Side-chain swaps in a minibinder for an archaeal Roadblock/LAMTOR2 protein

The target is a Roadblock/LAMTOR2 domain-containing protein from Archaea.

Target sequence: MSSRKSTKVALEEILLELEKSDPDIEASALVRRDGLIMAAALPEGIDKTLVAAMTAAVLNIGSRALEELKRGSLKELLVRGENGLICIMRATSDSVLSTIVRSEANIGLVLVEMRKAVQKISQILT

Starting binder sequence: NPFDIPSKAERFLLRLIREYRAELRASTDPGLRAWLRESIALFTRIYRNFKAERIAKLRAELAQ

In silico complex, binder last:
């Protein structure tokens, strides 16, 4: 019996539900802090290993900044560009939910939906 | 040689590692130096894993 396949499918379903709940969320992935892709819901043409690598890099420097300023562990991080955002939210102690979001999104609503997804992910992984 | 062509993710990681090594050479703060060493080790492991997966996929395709 392959519980890993069942877990991966359950995680992918959560990511698909997240993207359906907010059409401004264009892509999502669950990534371990060491770059392992645990689940992904990415449109064709998006390189998931590139998303994982960039997520790991941004998370690493963001966590360092919080540590240096004594602001605790990273809970969420937003990187806003001219044509969209990358939103990263802690899912478990060693994994993060990363989303690619349209520039005109209501970020408050995106974060609410991401928190719901993270709660479901945490229940599966703990 | 197609086995020697790194992916976009691999090139990104190699650039990041190179930049961190340069910063490590310039740093004297022990805390920053320790963090840079850990970061280089992390991204080197991620790079190696991605490279191994790419090479394995190429070998599987050529065997068919």
């Amino acid at each position: 019996m392959s519980s890993r396949k069942s877990t991966k499918v359950a995680l992918e379903e959560i990511l698909l539900e997240l993207e359906k709940s907010d059409p401004d969320i264009e892509a999502s992935a669950l990534v371990r802090r060491d770059g392992l892709i645990m689940a992904a819901a990415l449109p064709e043409g998006i390189d998931k290993t590139l998303v994982a690598a960039m997520t790991a890099a941004v998370l690493n420097i963001g966590s360092r900044a919080l540590e240096e300023l004594k602001r605790g562990s990273l809970k969420e991080l937003l990187v806003r560009g001219e044509n969209g955002l990358i939103c990263i939210m802690r899912a478990t102690s060693d994994s993060v939910l990363s989303t690619i979001v349209r520039s005109e999104a209501n970020i408050g609503l995106v974060l609410v939906e991401m928190r719901k997804a993270v709660q479901k992910i945490s229940q599966i992984l703990t | 040689n197609p086995f020697d062509i790194p992916s976009k993710a691999e090139r990104f990681l190699l650039r990041l590692i190179r930049e961190y090594r340069a910063e490590l050479r310039a740093s004297t703060d022990p805390g920053l130096r320790a963090w840079l060493r850990e970061s280089i080790a992390l991204f080197t492991r991620i790079y190696r894993n991605f490279k191994a997966e790419r090479i394995a996929k190429l070998r599987a395709e050529l065997a068919q």

Nothing here has been assayed: every structure and every effect on binding is a model's prediction.

Step 1 puts alanine in place of Arg45, asparagine in place of Ile46 and leucine in place of Phe50, all on the binder's second helix. Arg45 has no lasting contact, Ile46 rests on the target's loop at Asp34 and Gly35, and Phe50 meets target Thr49. The variant is predicted to be a worse binder than the parent sequence, the best design so far, and is dropped. The model cannot place it reliably, but polar asparagine may be a poor substitute for a hydrocarbon against the loop.

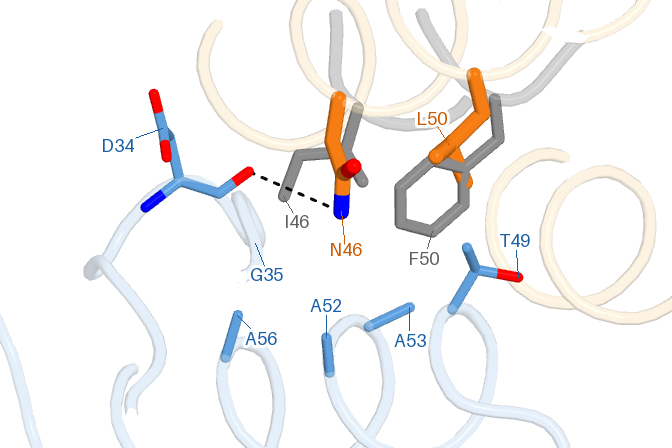
Asparagine in place of Ile46 and leucine in place of Phe50, with old side chains gray, new ones orange and target residues, including Asp34, Gly35 and Thr49, blue. Each close-up shows one of several predicted models, with close polar atoms joined by dashes; the text goes by what most predictions agree on, which may be fewer bonds.

Step 2 revisits the contacts with the target's loop and Thr49, with histidine in place of Ile46 and threonine in place of Phe50. Under these swaps, predicted binding is about the same, and the parent sequence stays. His46 keeps the loop contacts and reaches target Ala53, while Thr50 only grazes target Thr49. A gain at one position may offset a loss at the other.

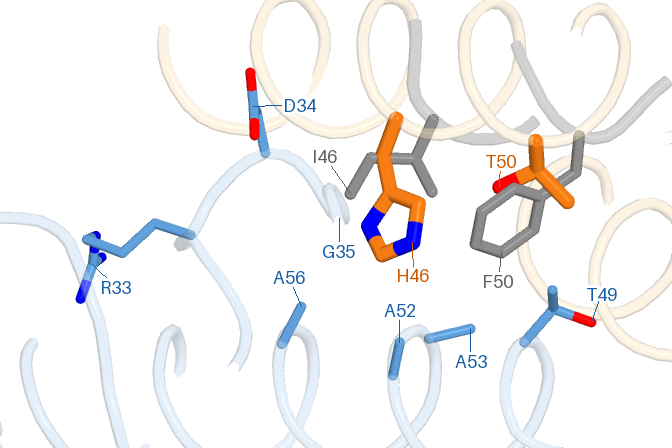
Histidine in place of Ile46 and threonine in place of Phe50, with target Asp34, Gly35, Thr49 and Ala53.

Step 3 puts serine in place of Leu42, which lies against target Asp34, and tyrosine in place of Phe50, the partner of target Thr49. The model suggests that affinity remains roughly where it was, and neither swap is kept. Ser42 loses touch with the target, whereas Tyr50 rests on target Gly35 and Thr49 and hydrogen-bonds to that glycine's backbone. The new bond may make up for the lost packing.

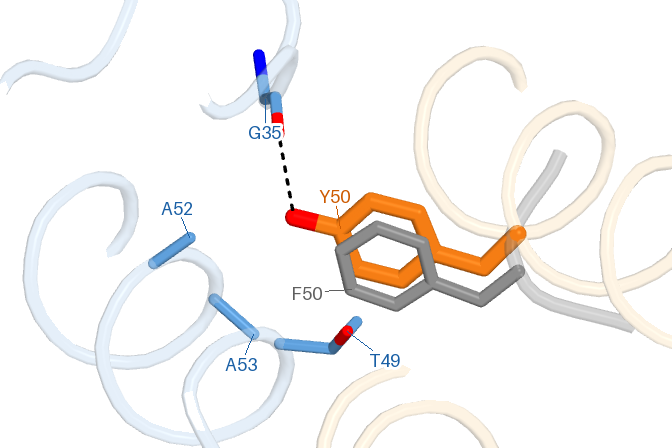
Tyrosine in place of Phe50, with target Gly35 and Thr49.

Step 4 puts valine in place of Ala9 and glutamate in place of Leu32. Ala9, on the binder's first helix, sits against target Thr49 and Leu50, while Leu32, on the second, just brushes target Arg64. The pair likely disfavors complex formation in the model and is discarded. No dependable bound structure emerges. A space that suits alanine's methyl group may be too tight for branched valine.

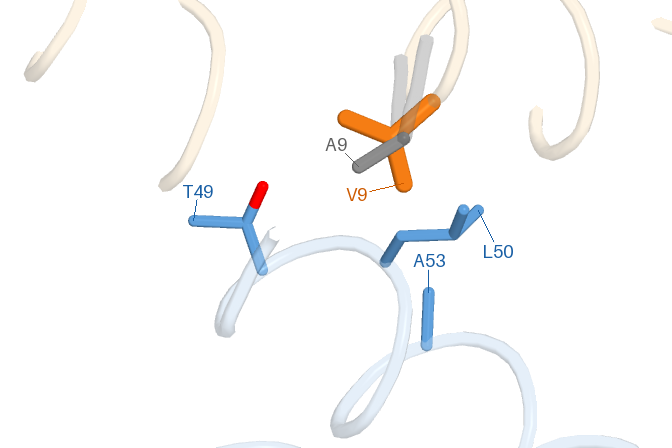
Valine in place of Ala9, with target Thr49, Leu50 and Ala53.

Step 5 puts glutamate in place of Trp35 and arginine in place of Ile46. The tryptophan spans Asn60, Ile61 and Arg64 on a target helix, and the isoleucine covers the target's loop. This variant is predicted to be a far worse binder than the parent sequence and is set aside, its position on the target unresolved. Glutamate could in principle pair with target Arg64, but probably cannot replace the broad indole ring. Burying the new arginine may also be costly.

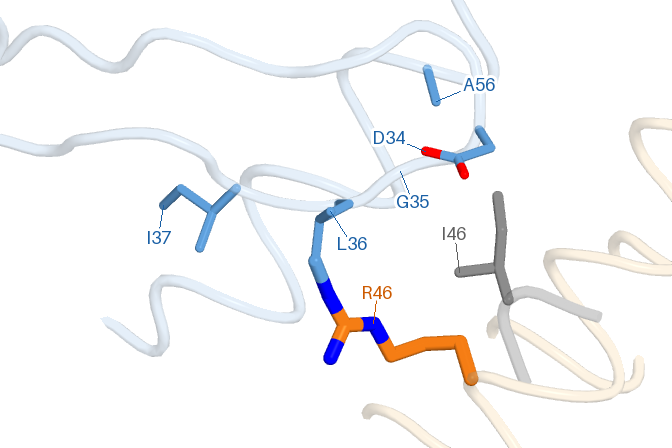
Arginine in place of Ile46, with target Asp34, Gly35 and Leu36.

Step 6 puts arginine in place of Phe12, glutamate in place of Trp35 and valine in place of Phe43. All three rings lie along the target helix: Phe12 on its Ala53, Met54 and Ala57, Phe43 on its Ala56, Ala57 and Asn60, and Trp35 around its Ile61. Under these swaps, predicted binding is far worse, and none is retained. The model finds no convincing complex. The target's alanines offer a low, nonpolar surface that large rings probably cover better than charged or short side chains can.

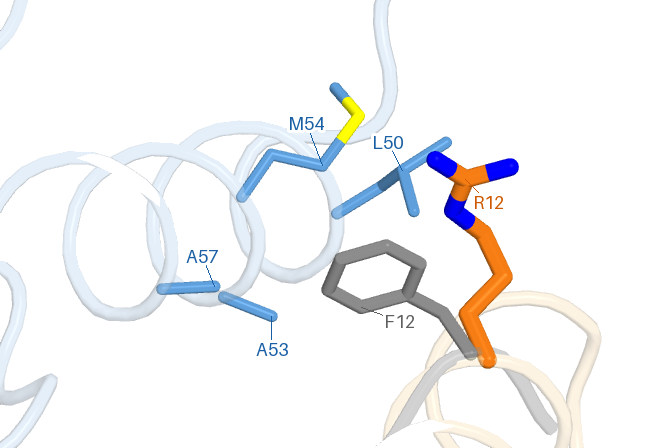
Arginine in place of Phe12, with the variant laid onto the parent's pose beside target Leu50, Ala53, Met54 and Ala57.

Step 7 puts aspartate in place of Ala9, which adjoins target Thr49 and Leu50, and isoleucine in place of Leu42, which touches target Asp34. The pair is expected to disfavor complex formation strongly and is dropped. The new contacts are uncertain. Pressing a carboxylate against a leucine seems a likelier cause than exchanging two isomers, though the effects are not separated.

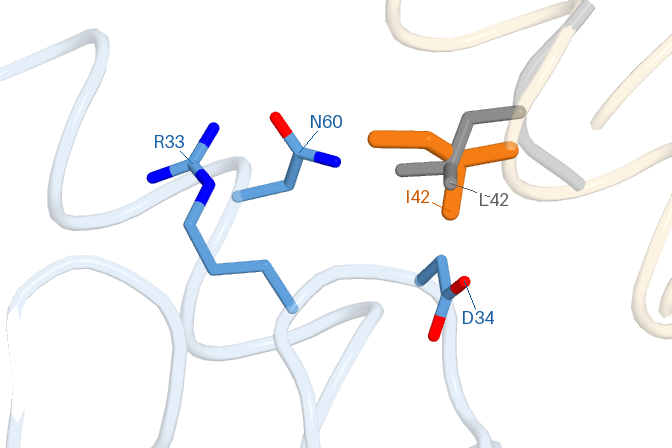
Isoleucine in place of Leu42, with target Arg33, Asp34 and Asn60.

Step 8 puts valine in place of Tyr20, which lightly touches target Asn60, and leucine in place of Phe50, which leans on target Thr49. The variant is computed to be a far worse binder than the parent sequence, which stands. There is no trustworthy arrangement to explain so large a loss. Tyr20 may matter more than its slight contact suggests, although Leu50, also present in step 1, could share the blame.

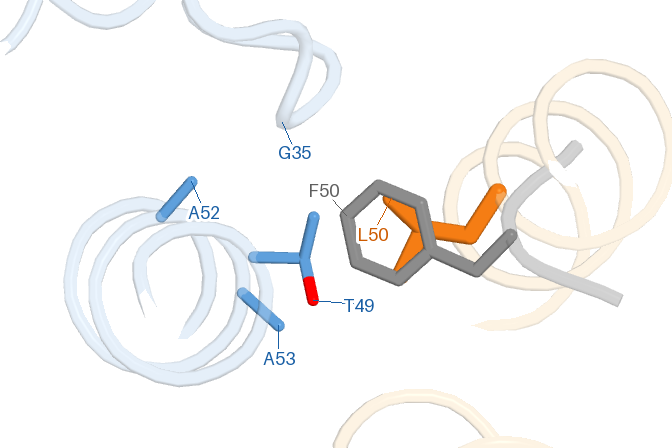
Leucine in place of Phe50, with target Gly35, Thr49 and Ala53.

Step 9 puts glutamate in place of Ala9, histidine in place of Ser39 and leucine in place of Phe43. Ala9 abuts target Thr49 and Leu50, Ser39 hydrogen-bonds to target Asn60, and Phe43 covers target Ala56, Ala57 and Asn60. Under these swaps, modelled binding is far worse, and all are rejected. The binder finds no clear seat. Crowding and charge at position 9, a disturbed hydrogen bond and a lost ring could each contribute.

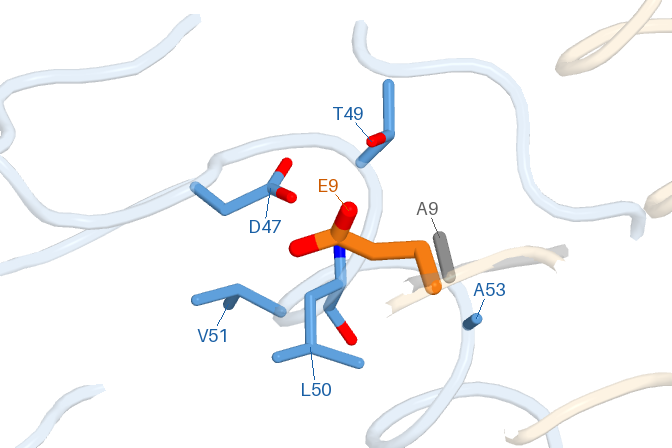
Glutamate in place of Ala9, with the variant laid onto the parent's pose beside target Asp47, Thr49 and Leu50.

Step 10 puts methionine in place of Ile46, which rests on target Asp34 and Gly35, and arginine in place of Asn49, which has no regular partner. The model suggests that affinity is higher than before, and this variant becomes the parent sequence. Met46 keeps the loop contacts and extends to target Ala53 and Ala56. Arg49 forms a salt bridge with target Asp34, hydrogen-bonds to its backbone and lies against target Leu36. Both flexible nonpolar reach and complementary charge plausibly help, in unknown shares.

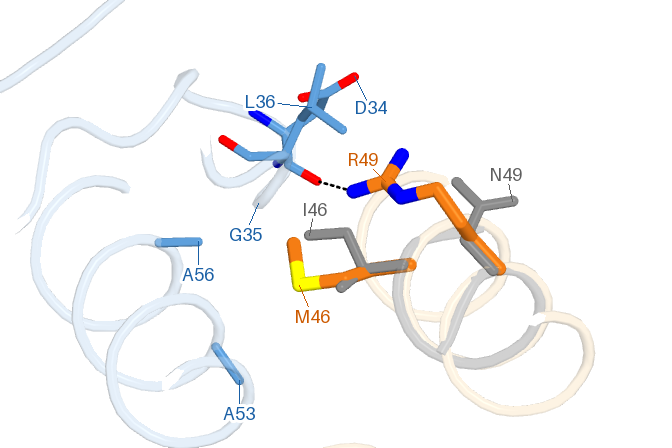
Methionine in place of Ile46 and arginine in place of Asn49, with target Asp34, Gly35, Leu36, Ala53 and Ala56.

Step 11 puts threonine in place of Leu13, alanine in place of Ser39 and methionine in place of Leu42. The old residues meet target Ala53, Asn60 and Asp34, respectively. The set is predicted to disfavor complex formation and is not kept. Met42 still lies on target Asp34, and binder Phe50 gains target Ala53, but Thr13 and Ala39 scarcely reach their partners. Losing the serine's hydrogen bond is a plausible cause.

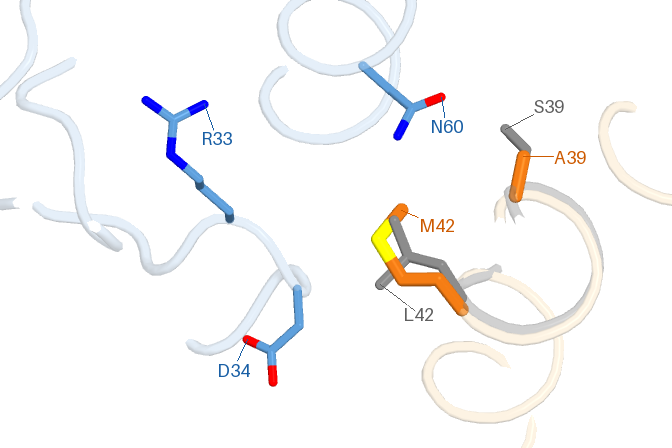
Methionine in place of Leu42 and alanine in place of Ser39, with target Arg33, Asp34 and Asn60.

Step 12 puts valine in place of Leu13, glutamine in place of Glu23 and aspartate in place of Leu32. Leu13 rests on target Ala53, Glu23 has no persistent contact, and Leu32 skims target Arg64. The variant is predicted to be a better binder than the parent sequence and replaces it. Val13 and Asp32 touch those partners only faintly, and Gln23 stays free. Elsewhere, binder Arg49 settles against target Asp34 and binder Phe50 against target Ala53, while binder Met46 leaves target Ala56. These contacts do not clearly explain the gain, though a negative charge near target Arg64 may help.

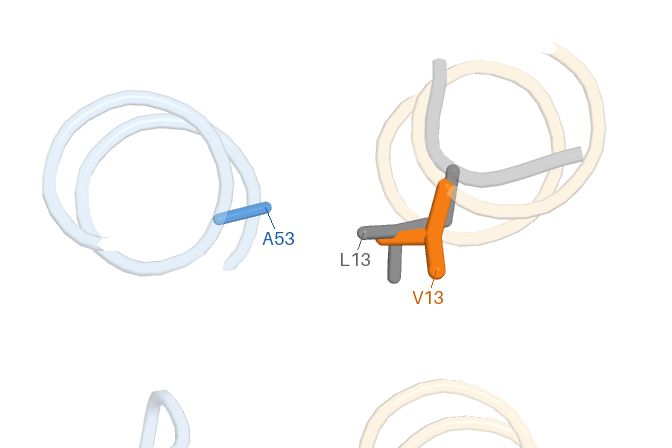
Valine in place of Leu13, with target Ala53.

Step 13 puts tyrosine in place of Arg49 and alanine in place of Phe50. The arginine pairs with target Asp34 and touches target Leu36, close to the like charge of target Arg32. The phenylalanine covers target Thr49 and Ala53. Under these swaps, predicted binding is far worse, and the parent sequence stays. Tyr49 hydrogen-bonds to target Asp34 and meets target Gly35 and Leu36, but Ala50 holds no contact. Binder Met46 trades target Asp34 for Ala56. The lost ion pair and ring probably outweigh a new salt bridge between binder Glu53 and target Lys48.

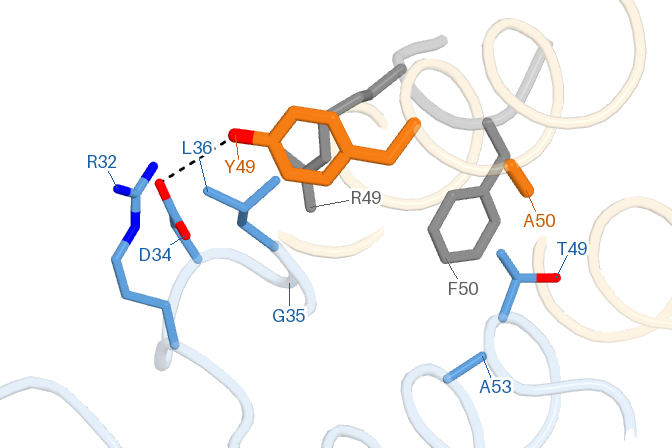
Tyrosine in place of Arg49 and alanine in place of Phe50, with target Arg32, Asp34, Leu36 and Thr49.

Step 14 puts leucine in place of Ala9 and tyrosine in place of both Leu42 and Phe50. Ala9 faces target Thr49 and Leu50, Leu42 target Asp34, and Phe50 target Thr49 and Ala53. The combination is expected to disfavor complex formation strongly and is discarded. Its bound geometry is uncertain. Since Tyr50 is tolerated in step 3, excess bulk at position 9 or 42 is the likelier cause.

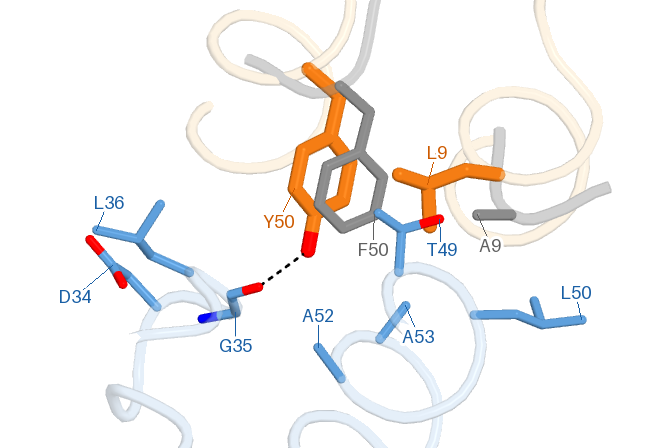
Tyrosine in place of Phe50 and leucine in place of Ala9, with target Gly35, Thr49, Leu50 and Ala53.

Step 15 puts valine in place of Leu16, which grazes target Ala57, and isoleucine in place of Phe50, which lies over target Thr49 and Ala53. The model suggests that affinity rises, and both swaps enter the parent sequence. Val16 still only grazes its partner, and Ile50 keeps target Thr49. Binder Tyr20 gains a hydrogen bond to target Asn60, while binder Arg49 fits less closely against target Asp34. The smaller side chains may let the helices settle in a way that allows the new bond.

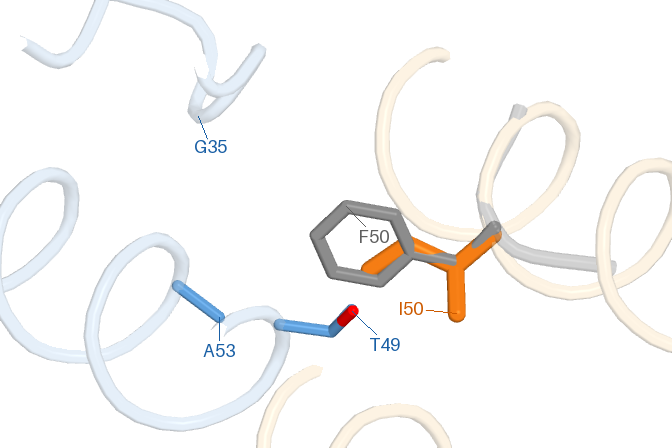
Isoleucine in place of Phe50, with target Gly35, Thr49 and Ala53.

Step 16 puts glycine in place of Arg15, Glu19 and Ala41, helical binder residues with no steady hold on the target. The swaps are predicted to leave complex formation essentially unaffected and are not adopted. The glycines also stay clear of the target, which probably explains the tolerance, although binder Trp35 loses contact with target Ile61 and glycine generally destabilizes helices.

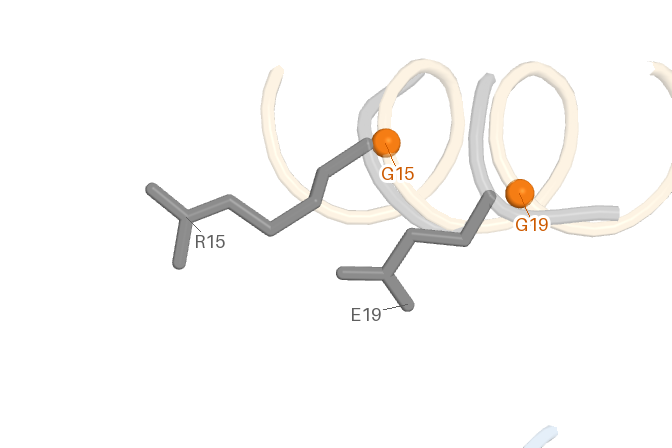
Glycine in place of Arg15 and Glu19, with no target residue near enough to be drawn.

The best design is the one from step 15, predicted to bind far better than the start. It carries Met46 and Arg49 from step 10, Val13, Gln23 and Asp32 from step 12, and Val16 and Ile50 from step 15. Its interface is modelled with confidence and includes a salt bridge between binder Asp32 and target Arg64.

Final binder sequence: NPFDIPSKAERFVLRVIREYRAQLRASTDPGDRAWLRESIALFTRMYRRIKAERIAKLRAELAQ

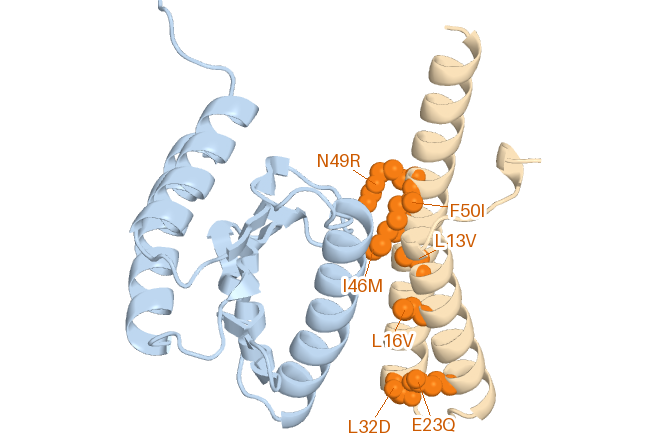
The whole final complex, with the target pale blue, the binder pale orange and side chains that differ from the start as orange spheres.

The predictions favor a binder that covers the target helix from Leu50 to Arg64 with large aromatic side chains, here Phe12, Trp35 and Phe43. Binder Lys8 and Ala9 sit against target Leu50, and every variant with a larger residue at position 9 fares worse. Polar groups complete the fit along this helix: the hydroxyls of binder Tyr20 and Ser39 bond to target Asn60, and aspartate at binder position 32 faces target Arg64.

At the target's loop from Asp34 to Leu36, the predictions favor leucine at binder position 42, flexible methionine at 46 and positively charged arginine at 49. Binder position 50, beside target Thr49, need not be aromatic: isoleucine serves, although the variants with leucine or alanine there lose ground. Because no swap is tested alone, these preferences remain inferences. They argue against bulk or charge at position 9, against replacing the three central rings with charged or smaller side chains, and against giving up the hydrogen bonds to target Asn60 or the salt bridge to target Asp34.